User: The target is a cupin domain-containing protein from Sphaerotilaceae, and the binder is an antibody Fv.
Target sequence: MALPHARSGEVVDVQPLGARLASGKTAALFKSEDLELMRLVLPAGKALPPHRVPGEITIQCIEGALEVGVEDGSHVLRAGQLLYLRGGVTHGVRALQDCSALVTIALRKQPS
Starting Fv, heavy chain (H:) and light chain (L:), each numbered sequentially: VH: EVQLVESGGGLVQPGGSLRLSCAASGFTFKLYAIHWVRQAPGKGLEWVGWIWGKFGGTNYADSVKGRFTISADTSKNTAYLQMNSLRAEDTAVYYCARLDANFDSSTSLYPSKAYWGQGTLVTVSS VL: DIQMTQSPSSLSASVGDRVTITCRASQDILIGLAWYQQKPGKAPKLLIYSASSLQSGVPSRFSGSGSGTDFTLTISSLQPEDFATYYCQQSFSSSFTFGQGTKVEIK
Everything we say about structure or binding here comes from a computational model's predictions; no assay has measured any of it.

Tell me if the mutations H:F103Y and H:L109R compromise binding. Both sit in CDR-H3. H:F103 packs on target M38 and H51, and H:L109 packs on target P54, K109 and P111.

Reply: They don't; the model predicts stronger binding, so this mutant becomes the parent sequence. H:Y103 now packs on target L48 and H51, while H:R109 only grazes P54. H:S105 also gains a hydrogen bond to E36. Tyrosine keeps an aromatic ring while adding polarity, which may suit this mixed surface, but the two mutations can't be separated.

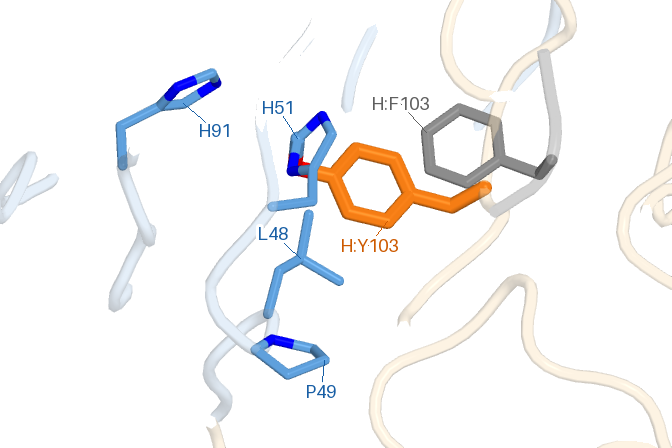
Close-up of H:F103Y, with the old side chain in gray, the new one in orange and target residues L48, P49, H51 and H91 in blue; the old binder is laid onto the new pose. In every panel, a dashed line is a polar contact in that particular model; the discussion ignores those that don't recur across predictions.

User: I am working through a panel of designs and would really appreciate your view: do L:D28N and L:F96M make the binder stick better to the target? The side chain of L:D28, in CDR-L1, hydrogen-bonds to the backbone of target L3. L:F96, in CDR-L3, packs on target P49.

Reply: No, binding is predicted to get worse, and the parent sequence stays. Neither new residue holds a steady contact with the target, and H:Y103 loses L48 and H51. H:N102 gains a hydrogen bond to the backbone of R52, and H:D104 packs on P54, evidently without making up the difference. A likely factor is that flexible methionine replaces an aromatic ring that was stacked against a proline.

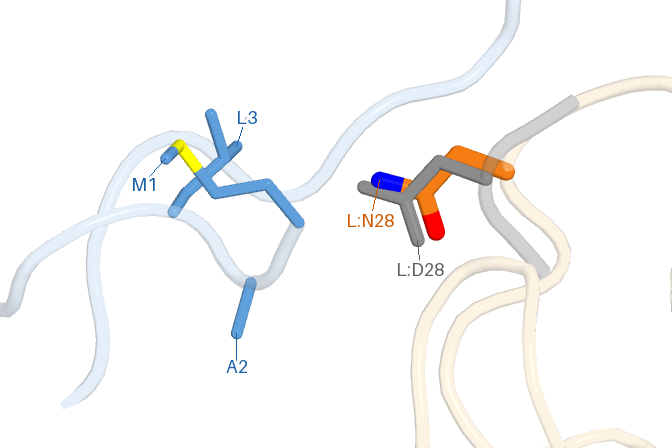
Close-up of L:D28N, with target residues M1, A2 and L3 drawn.

User: Does binding survive H:S106K and L:F96R intact? H:S106, in CDR-H3, only brushes target E36 and L107; L:F96 still packs on target P49 in the parent sequence.

Reply: No, it weakens greatly in the prediction. The model can't place this mutant on the target with any confidence, so there are no new contacts to interpret. One plausible reason is that L:R96 puts a charge where a greasy ring met proline, though H:S106K may matter just as much. The parent sequence is unchanged.

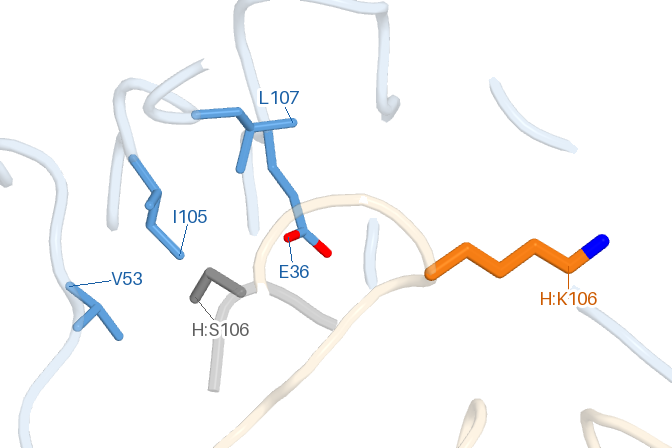
Close-up of H:S106K laid onto the earlier design's pose, with target residues E36, V53, I105 and L107 drawn.

User: Is it true that L:L30F and L:F96I would leave binding to the target unaffected? L:L30, in CDR-L1, packs on target A28, and L:F96 packs on P49.

Reply: No, predicted binding would drop sharply. L:F30 leaves A28 and only brushes target H5 and E36, while L:I96 makes no steady contact. H:Y103 also loses L48, and L:Q27 loses K25. Isoleucine is greasy but lacks the flat ring that could lie against P49, which may be part of the cost. We keep the parent sequence.

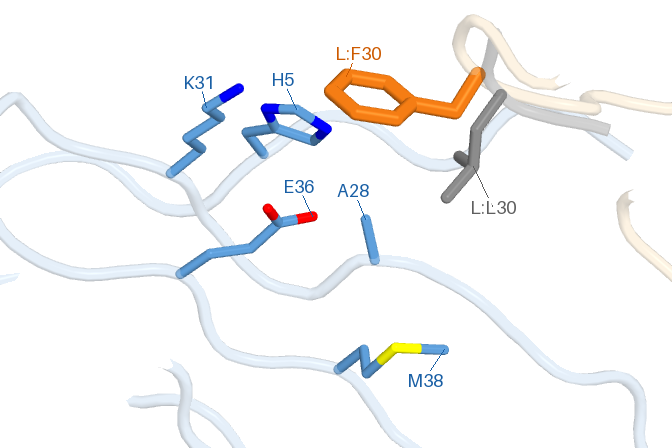
Close-up of L:L30F, with target residues H5, A28, K31, E36 and M38 drawn.

User: Do H:T107S, L:D28H and L:L30T together reduce the binder's affinity for the target? H:T107, in CDR-H3, has no steady contact. L:D28 hydrogen-bonds to the backbone of target L3, and L:L30 packs on A28.

Reply: Yes, affinity is predicted to decrease, and the parent sequence stands. L:H28 packs on target A2 instead of bonding to L3, L:T30 has no steady contact, and H:S107 only skims H51, R52 and V53. H:R109 gains a hydrogen bond to the backbone of K109, but L:Q27 loses K25. Swapping a polar link at L3 for a looser contact may contribute; the trio can't be untangled.

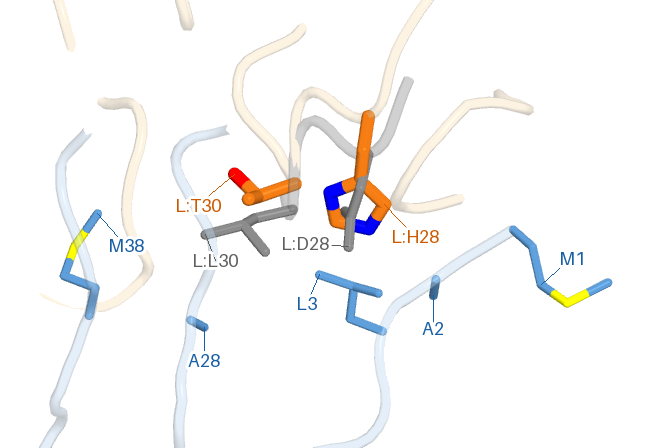
Close-up of L:D28H and L:L30T, with target residues M1, A2, L3, A28 and M38 drawn.

User: Tell me if H:R109L and H:Y110S compromise binding. These are neighbors in CDR-H3: H:R109 grazes target P54, while H:Y110 packs on R52, V53 and P54.

Reply: Yes, binding is badly compromised in the prediction. Neither replacement keeps a steady contact, and the whole pose shifts. H:L31 loses T90, H:Y103 loses L48, and L:Q27 loses its hydrogen bond to K25. Serine is probably too small to fill the space of tyrosine's ring against R52, V53 and P54, although H:R109L changed alongside it. The parent sequence stays.

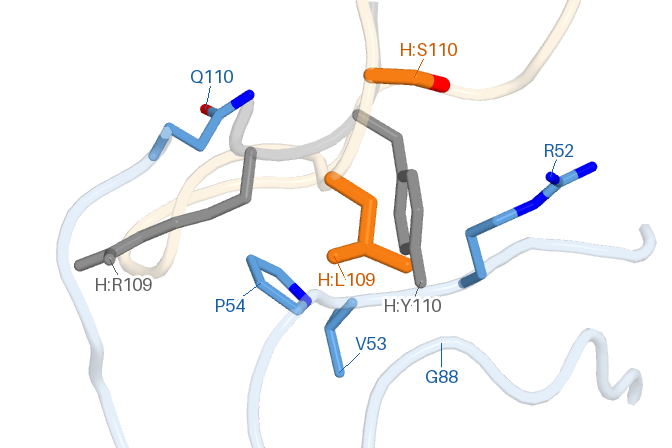
Close-up of H:R109L and H:Y110S, with the old binder laid onto the new pose and target residues R52, V53, P54, G88 and Q110 drawn.

User: I'd value your view on the next one: do H:L31V and L:L30R make the binder stick better to the target? H:L31, in CDR-H1, packs on target E71 and T90; L:L30 packs on A28.

Reply: No, the model has binding much worse, so the parent sequence holds. H:V31 keeps E71 but loses T90. L:R30 forms a salt bridge with target E36, and H:A101 now packs on H51. Against that, H:K30 loses E71, H:W52 loses H91 and H:Y103 loses L48. Valine's shorter side chain probably explains the lost T90 contact, but not necessarily the size of the drop.

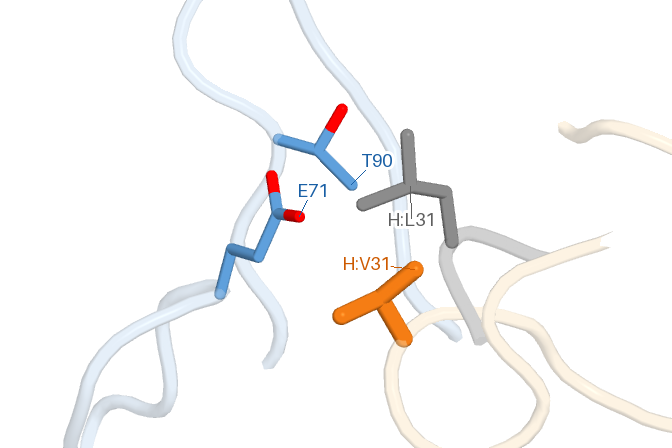
Close-up of H:L31V, with target residues E71 and T90 drawn.

User: Does binding survive H:A101L, H:S106I and H:R109W intact? All three are in CDR-H3 and touch the target lightly: H:A101 near P49, P50 and H51, H:S106 near E36 and L107, and H:R109 near P54.

Reply: No, it weakens greatly by prediction, despite some new contacts. H:I106 packs on target V53 and L107, and H:W109 packs on P54, R108, K109 and Q110. H:L101 has no steady contact, while H:K30 loses E71, H:L31 loses T90 and H:Y103 loses L48. Those losses hint that the bulkier loop disturbs its surroundings, but the contacts don't fully explain so large a fall. The parent sequence remains.

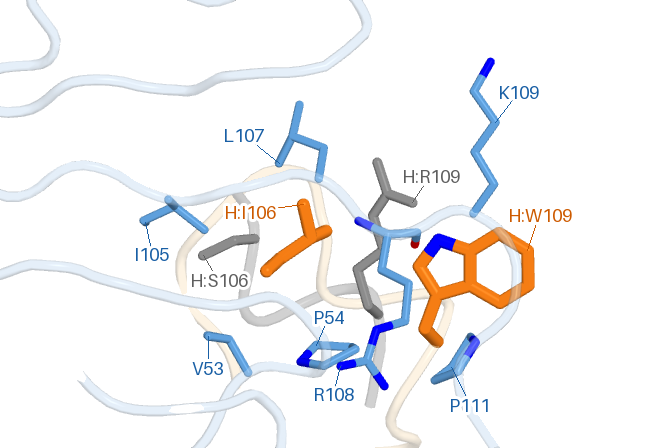
Close-up of H:S106I and H:R109W, with target residues V53, P54, I105, L107, R108, K109 and P111 drawn.

User: Is it true that H:L31R and L:F96Y would leave binding to the target unaffected? H:L31 packs on target E71 and T90, and L:F96 on P49.

Reply: No, predicted binding would drop. H:R31 forms a salt bridge with target E71, and L:Y96 still packs on P49, so both sites look occupied. H:N102 and H:Y103 gain contacts with R52, and H:D104 with P54, but H:Y103 loses L48 and H51 and H:K30 loses E71. Perhaps the new charge pairing doesn't repay those losses; the contacts leave the cause open. The parent sequence stays.

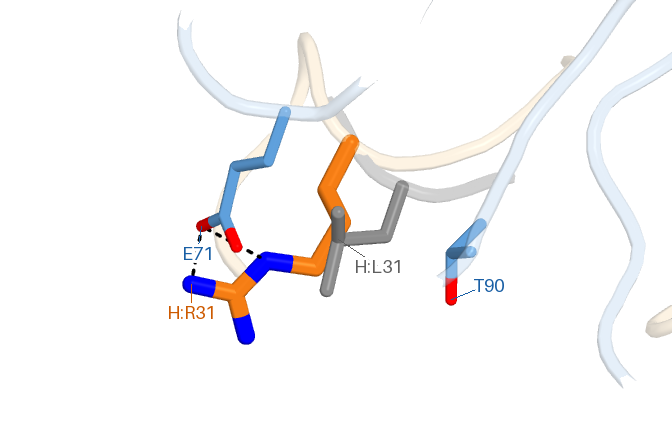
Close-up of H:L31R, with target residues E71 and T90 drawn.

User: Do H:L31W, H:G57W and H:Y103M reduce the binder's affinity for the target? H:L31 packs on target E71 and T90. H:G57, in CDR-H2, barely meets R94, and H:Y103 packs on L48 and H51.

Reply: No, affinity is predicted to increase by a large margin, and this mutant becomes the parent sequence. H:W57 packs on target E67, G69, G92, V93 and R94. H:W31 adds V70 to E71 and T90, and H:M103 adds P49 to L48 and H51. H:F55 trades E67 for G73, H:S108 gains a hydrogen bond to the backbone of K109, and H:K30 loses E71. The broad new surface from glycine to tryptophan is a plausible contributor, but the three arrived together.

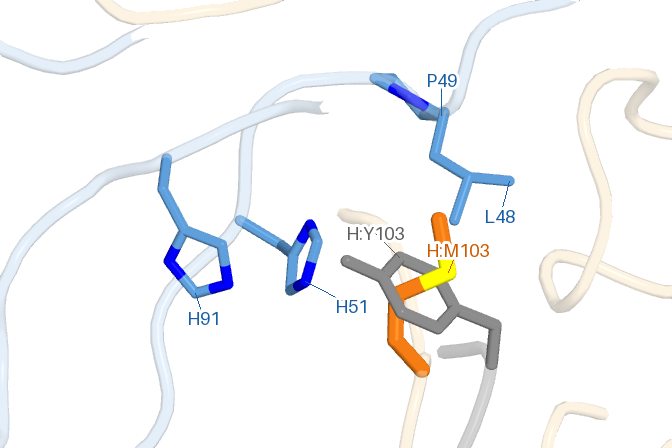
Close-up of H:Y103M, with target residues L48, P49, H51 and H91 drawn.

User: Tell me if H:W31L and L:L30G compromise binding. In the new parent sequence H:W31 packs on target V70, E71 and T90, and L:L30 packs on A28.

Reply: No, binding is predicted to stay about the same, so the parent sequence is kept. H:L31 holds E71 and T90 without V70, and L:G30 merely brushes L3. Hydrogen bonds from H:S105 to K31 and from H:S108 to K109 disappear. Leucine still offers a greasy surface at position 31, which may be enough there.

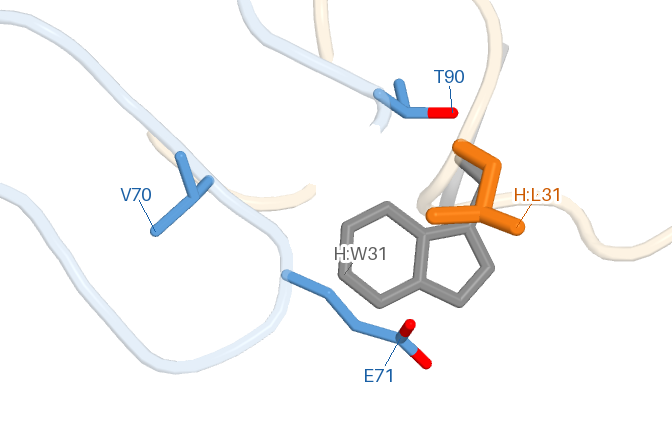
Close-up of H:W31L, with target residues V70, E71 and T90 drawn.

User: And for this mutant, do H:W31Y and H:T107S make the binder stick better to the target? H:W31 packs on target V70, E71 and T90, while H:T107 barely reaches K31.

Reply: No, predicted binding stays roughly where it was, and so does the parent sequence. H:Y31 packs on target E71 and hydrogen-bonds to it, giving up V70 and T90. H:S107 remains a light touch, near K31 and L107, and H:S108 loses its bond to K109. Tyrosine's polar group may offset some of the lost packing.

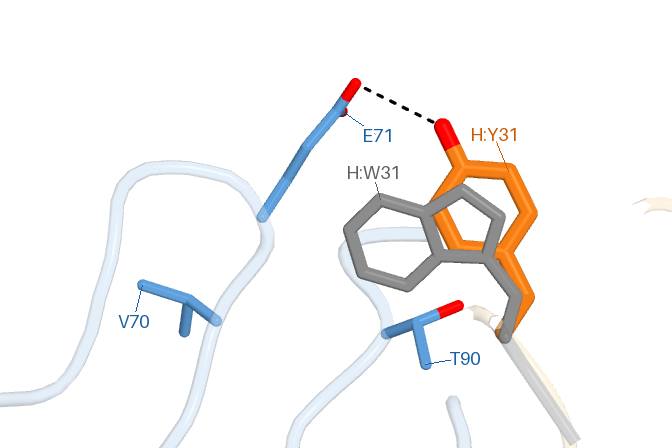
Close-up of H:W31Y, with target residues V70, E71 and T90 drawn.

User: Does binding survive H:Y110W and L:S94T intact? H:Y110 packs on target R52, V53, P54, G88 and P111. L:S94, in CDR-L3, lightly touches K46, A47 and L48.

Reply: Yes, essentially intact in the model, with no change of parent sequence. H:W110 keeps all of those contacts except P111, and L:T94 packs on A47. The hydrogen bonds from H:S105 to K31 and H:S108 to K109 are lost. One aromatic ring replacing another probably preserves most of the packing at position 110.

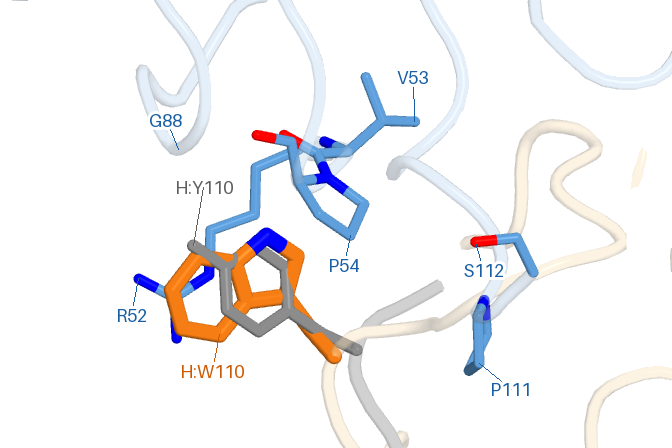
Close-up of H:Y110W, with target residues R52, V53, P54, G88, P111 and S112 drawn.

User: Is it true that H:W57D, H:T107S and H:R109V would leave binding to the target unaffected? H:W57 packs on target E67, G69, G92, V93 and R94; H:T107 barely touches K31, and H:R109 grazes P54 and P111.

Reply: No, predicted binding would drop steeply. H:D57 forms a salt bridge with target R94 and packs on A47, but loses the rest of tryptophan's surface. H:V109 and H:S106 pack on P54, H:S107 has no steady contact, H:M103 loses P49 and H51, and H:S105 loses its bond to K31. One salt bridge probably can't replace that broad packing, though three mutations share the result. The parent sequence stays.

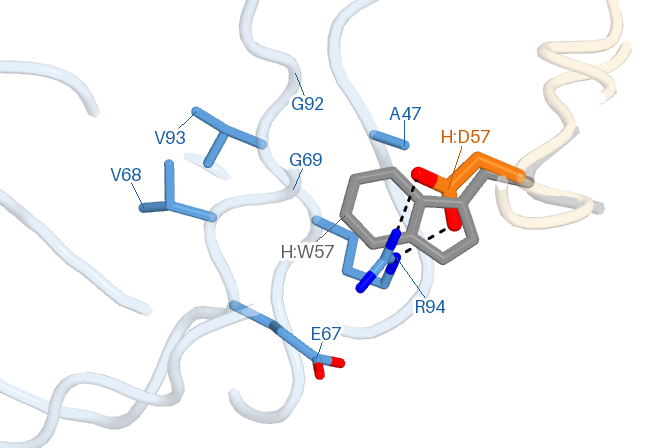
Close-up of H:W57D, with target residues A47, E67, V68, G69, G92, V93 and R94 drawn.

User: Do H:K54H, H:S108Q and L:F92Y reduce the binder's affinity for the target? H:K54, in CDR-H2, packs on target E71 and hydrogen-bonds to its backbone. H:S108 hydrogen-bonds to the backbone of L107 and K109, and L:F92, in CDR-L3, packs on T26 and M38.

Reply: No, affinity is predicted to hold about steady, and the parent sequence is retained. H:H54 barely touches V70 and E71. H:Q108 packs on L107 and R108 and bonds to the backbone of R108, while L:Y92 packs on T26 and bonds to its backbone, losing M38. H:Y110 loses P111. New polar contacts at positions 108 and 92 may balance the losses.

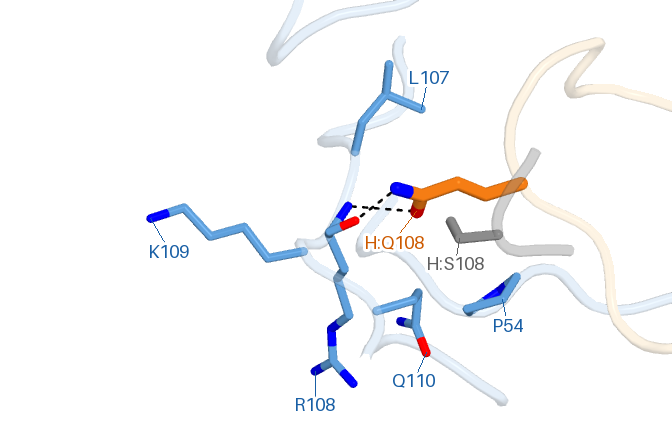
Close-up of H:S108Q, with target residues P54, L107, R108, K109 and Q110 drawn.

User: Tell me if H:F55Y, H:W57L and H:S108R compromise binding. H:F55, in CDR-H2, packs on target G69, G73 and S74. H:W57 covers E67, G69, G92, V93 and R94, and H:S108 hydrogen-bonds to the backbone of L107 and K109.

Reply: Yes, the prediction is weaker binding, and the parent sequence stays. The pose shifts: H:L57 keeps only R94, and H:R108 has no steady contact. H:Y55 packs on G69 and S74 and bonds to the backbone of V70 and G73. H:N102 and H:M103 gain contacts with R52, but H:W52 loses H91 and H:K54 loses E71. Leucine's smaller surface at position 57 is a likely part of the loss.

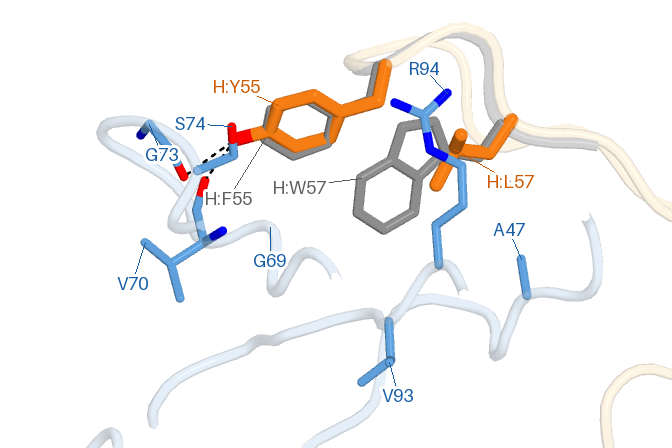
Close-up of H:W57L and H:F55Y, with target residues A47, G69, V70, G73, S74, V93 and R94 drawn.

User: What about H:W50I, H:S105E and L:L30G: do they make the binder stick better to the target? H:W50, in CDR-H2, packs on target A47, L48 and P49. H:S105, in CDR-H3, hydrogen-bonds to K31 and E36, and L:L30 packs on A28.

Reply: No, binding is predicted to be far worse, in a different pose. H:I50 has no steady contact, H:E105 barely touches target T26, and L:G30 barely touches K25. A glutamate at position 105 would bring negative charge toward E36, which may help push the loop away, but losing H:W50's packing could matter equally. The parent sequence is unchanged.

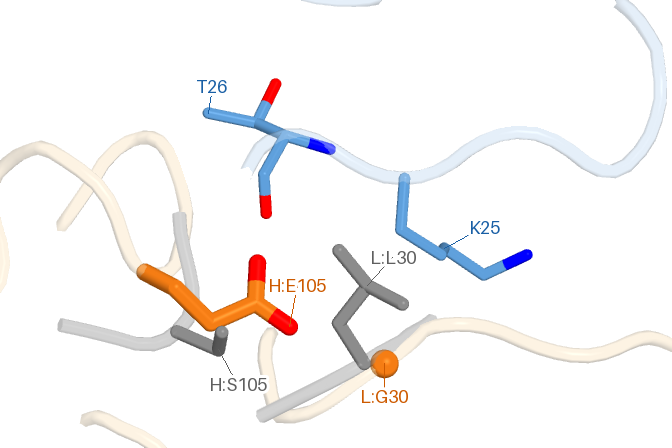
Close-up of H:S105E and L:L30G, with the old binder laid onto the new pose and target residues K25 and T26 drawn.

User: Which design is best overall, and what does this target want from a binder?

Reply: The best is the parent sequence carrying H:L31W, H:G57W, H:F103M and H:L109R relative to the start; it is predicted to bind far better than the starting Fv.
Final Fv sequence: VH: EVQLVESGGGLVQPGGSLRLSCAASGFTFKWYAIHWVRQAPGKGLEWVGWIWGKFGWTNYADSVKGRFTISADTSKNTAYLQMNSLRAEDTAVYYCARLDANMDSSTSRYPSKAYWGQGTLVTVSS VL: DIQMTQSPSSLSASVGDRVTITCRASQDILIGLAWYQQKPGKAPKLLIYSASSLQSGVPSRFSGSGSGTDFTLTISSLQPEDFATYYCQQSFSSSFTFGQGTKVEIK

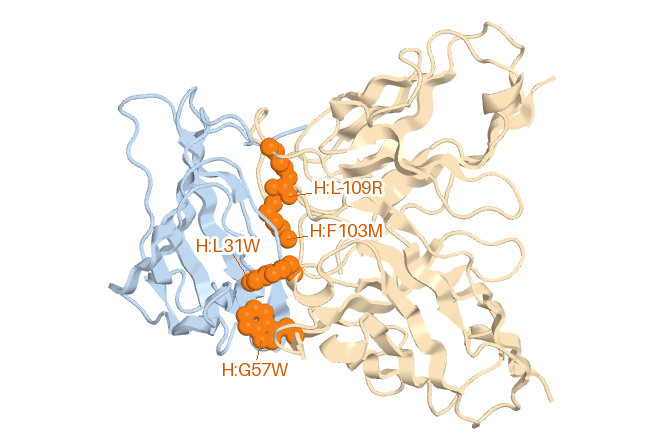
The whole final complex, with the target in pale blue, the binder in pale orange and the side chains that differ from the start as orange spheres.

The predictions favor broad aromatic packing from CDR-H2. H:W57 covers target E67, G69, G92, V93 and R94, and both mutants that replaced it, with aspartate or leucine, fared worse. H:W50 on A47, L48 and P49 also looks worth keeping, though its one replacement came with other changes.

In CDR-H3, position 110 favors a large aromatic: tyrosine and tryptophan scored alike, while serine appeared in a much weaker mutant. Position 103 favors a side chain that packs on L48 and H51, with methionine in the best design. H:S105 suits the spot between K31 and E36, and small H:S106 seems safer than lysine or isoleucine.

Position 31 is more forgiving: tryptophan, leucine and tyrosine perform about equally in the later parent, so tryptophan earns no special credit. On the light chain, L:F96 against P49 is best left alone, since all four replacements came with weaker predicted binding, even tyrosine, which kept the contact. L:D28 also lost ground both times it changed. L:L30 can apparently become glycine without harm.

What to avoid is trading broad packing for a single charge pair: new salt bridges to E36, E71 and R94 all appeared in weaker mutants. Since every mutant combined mutations, these remain leanings rather than proven rules.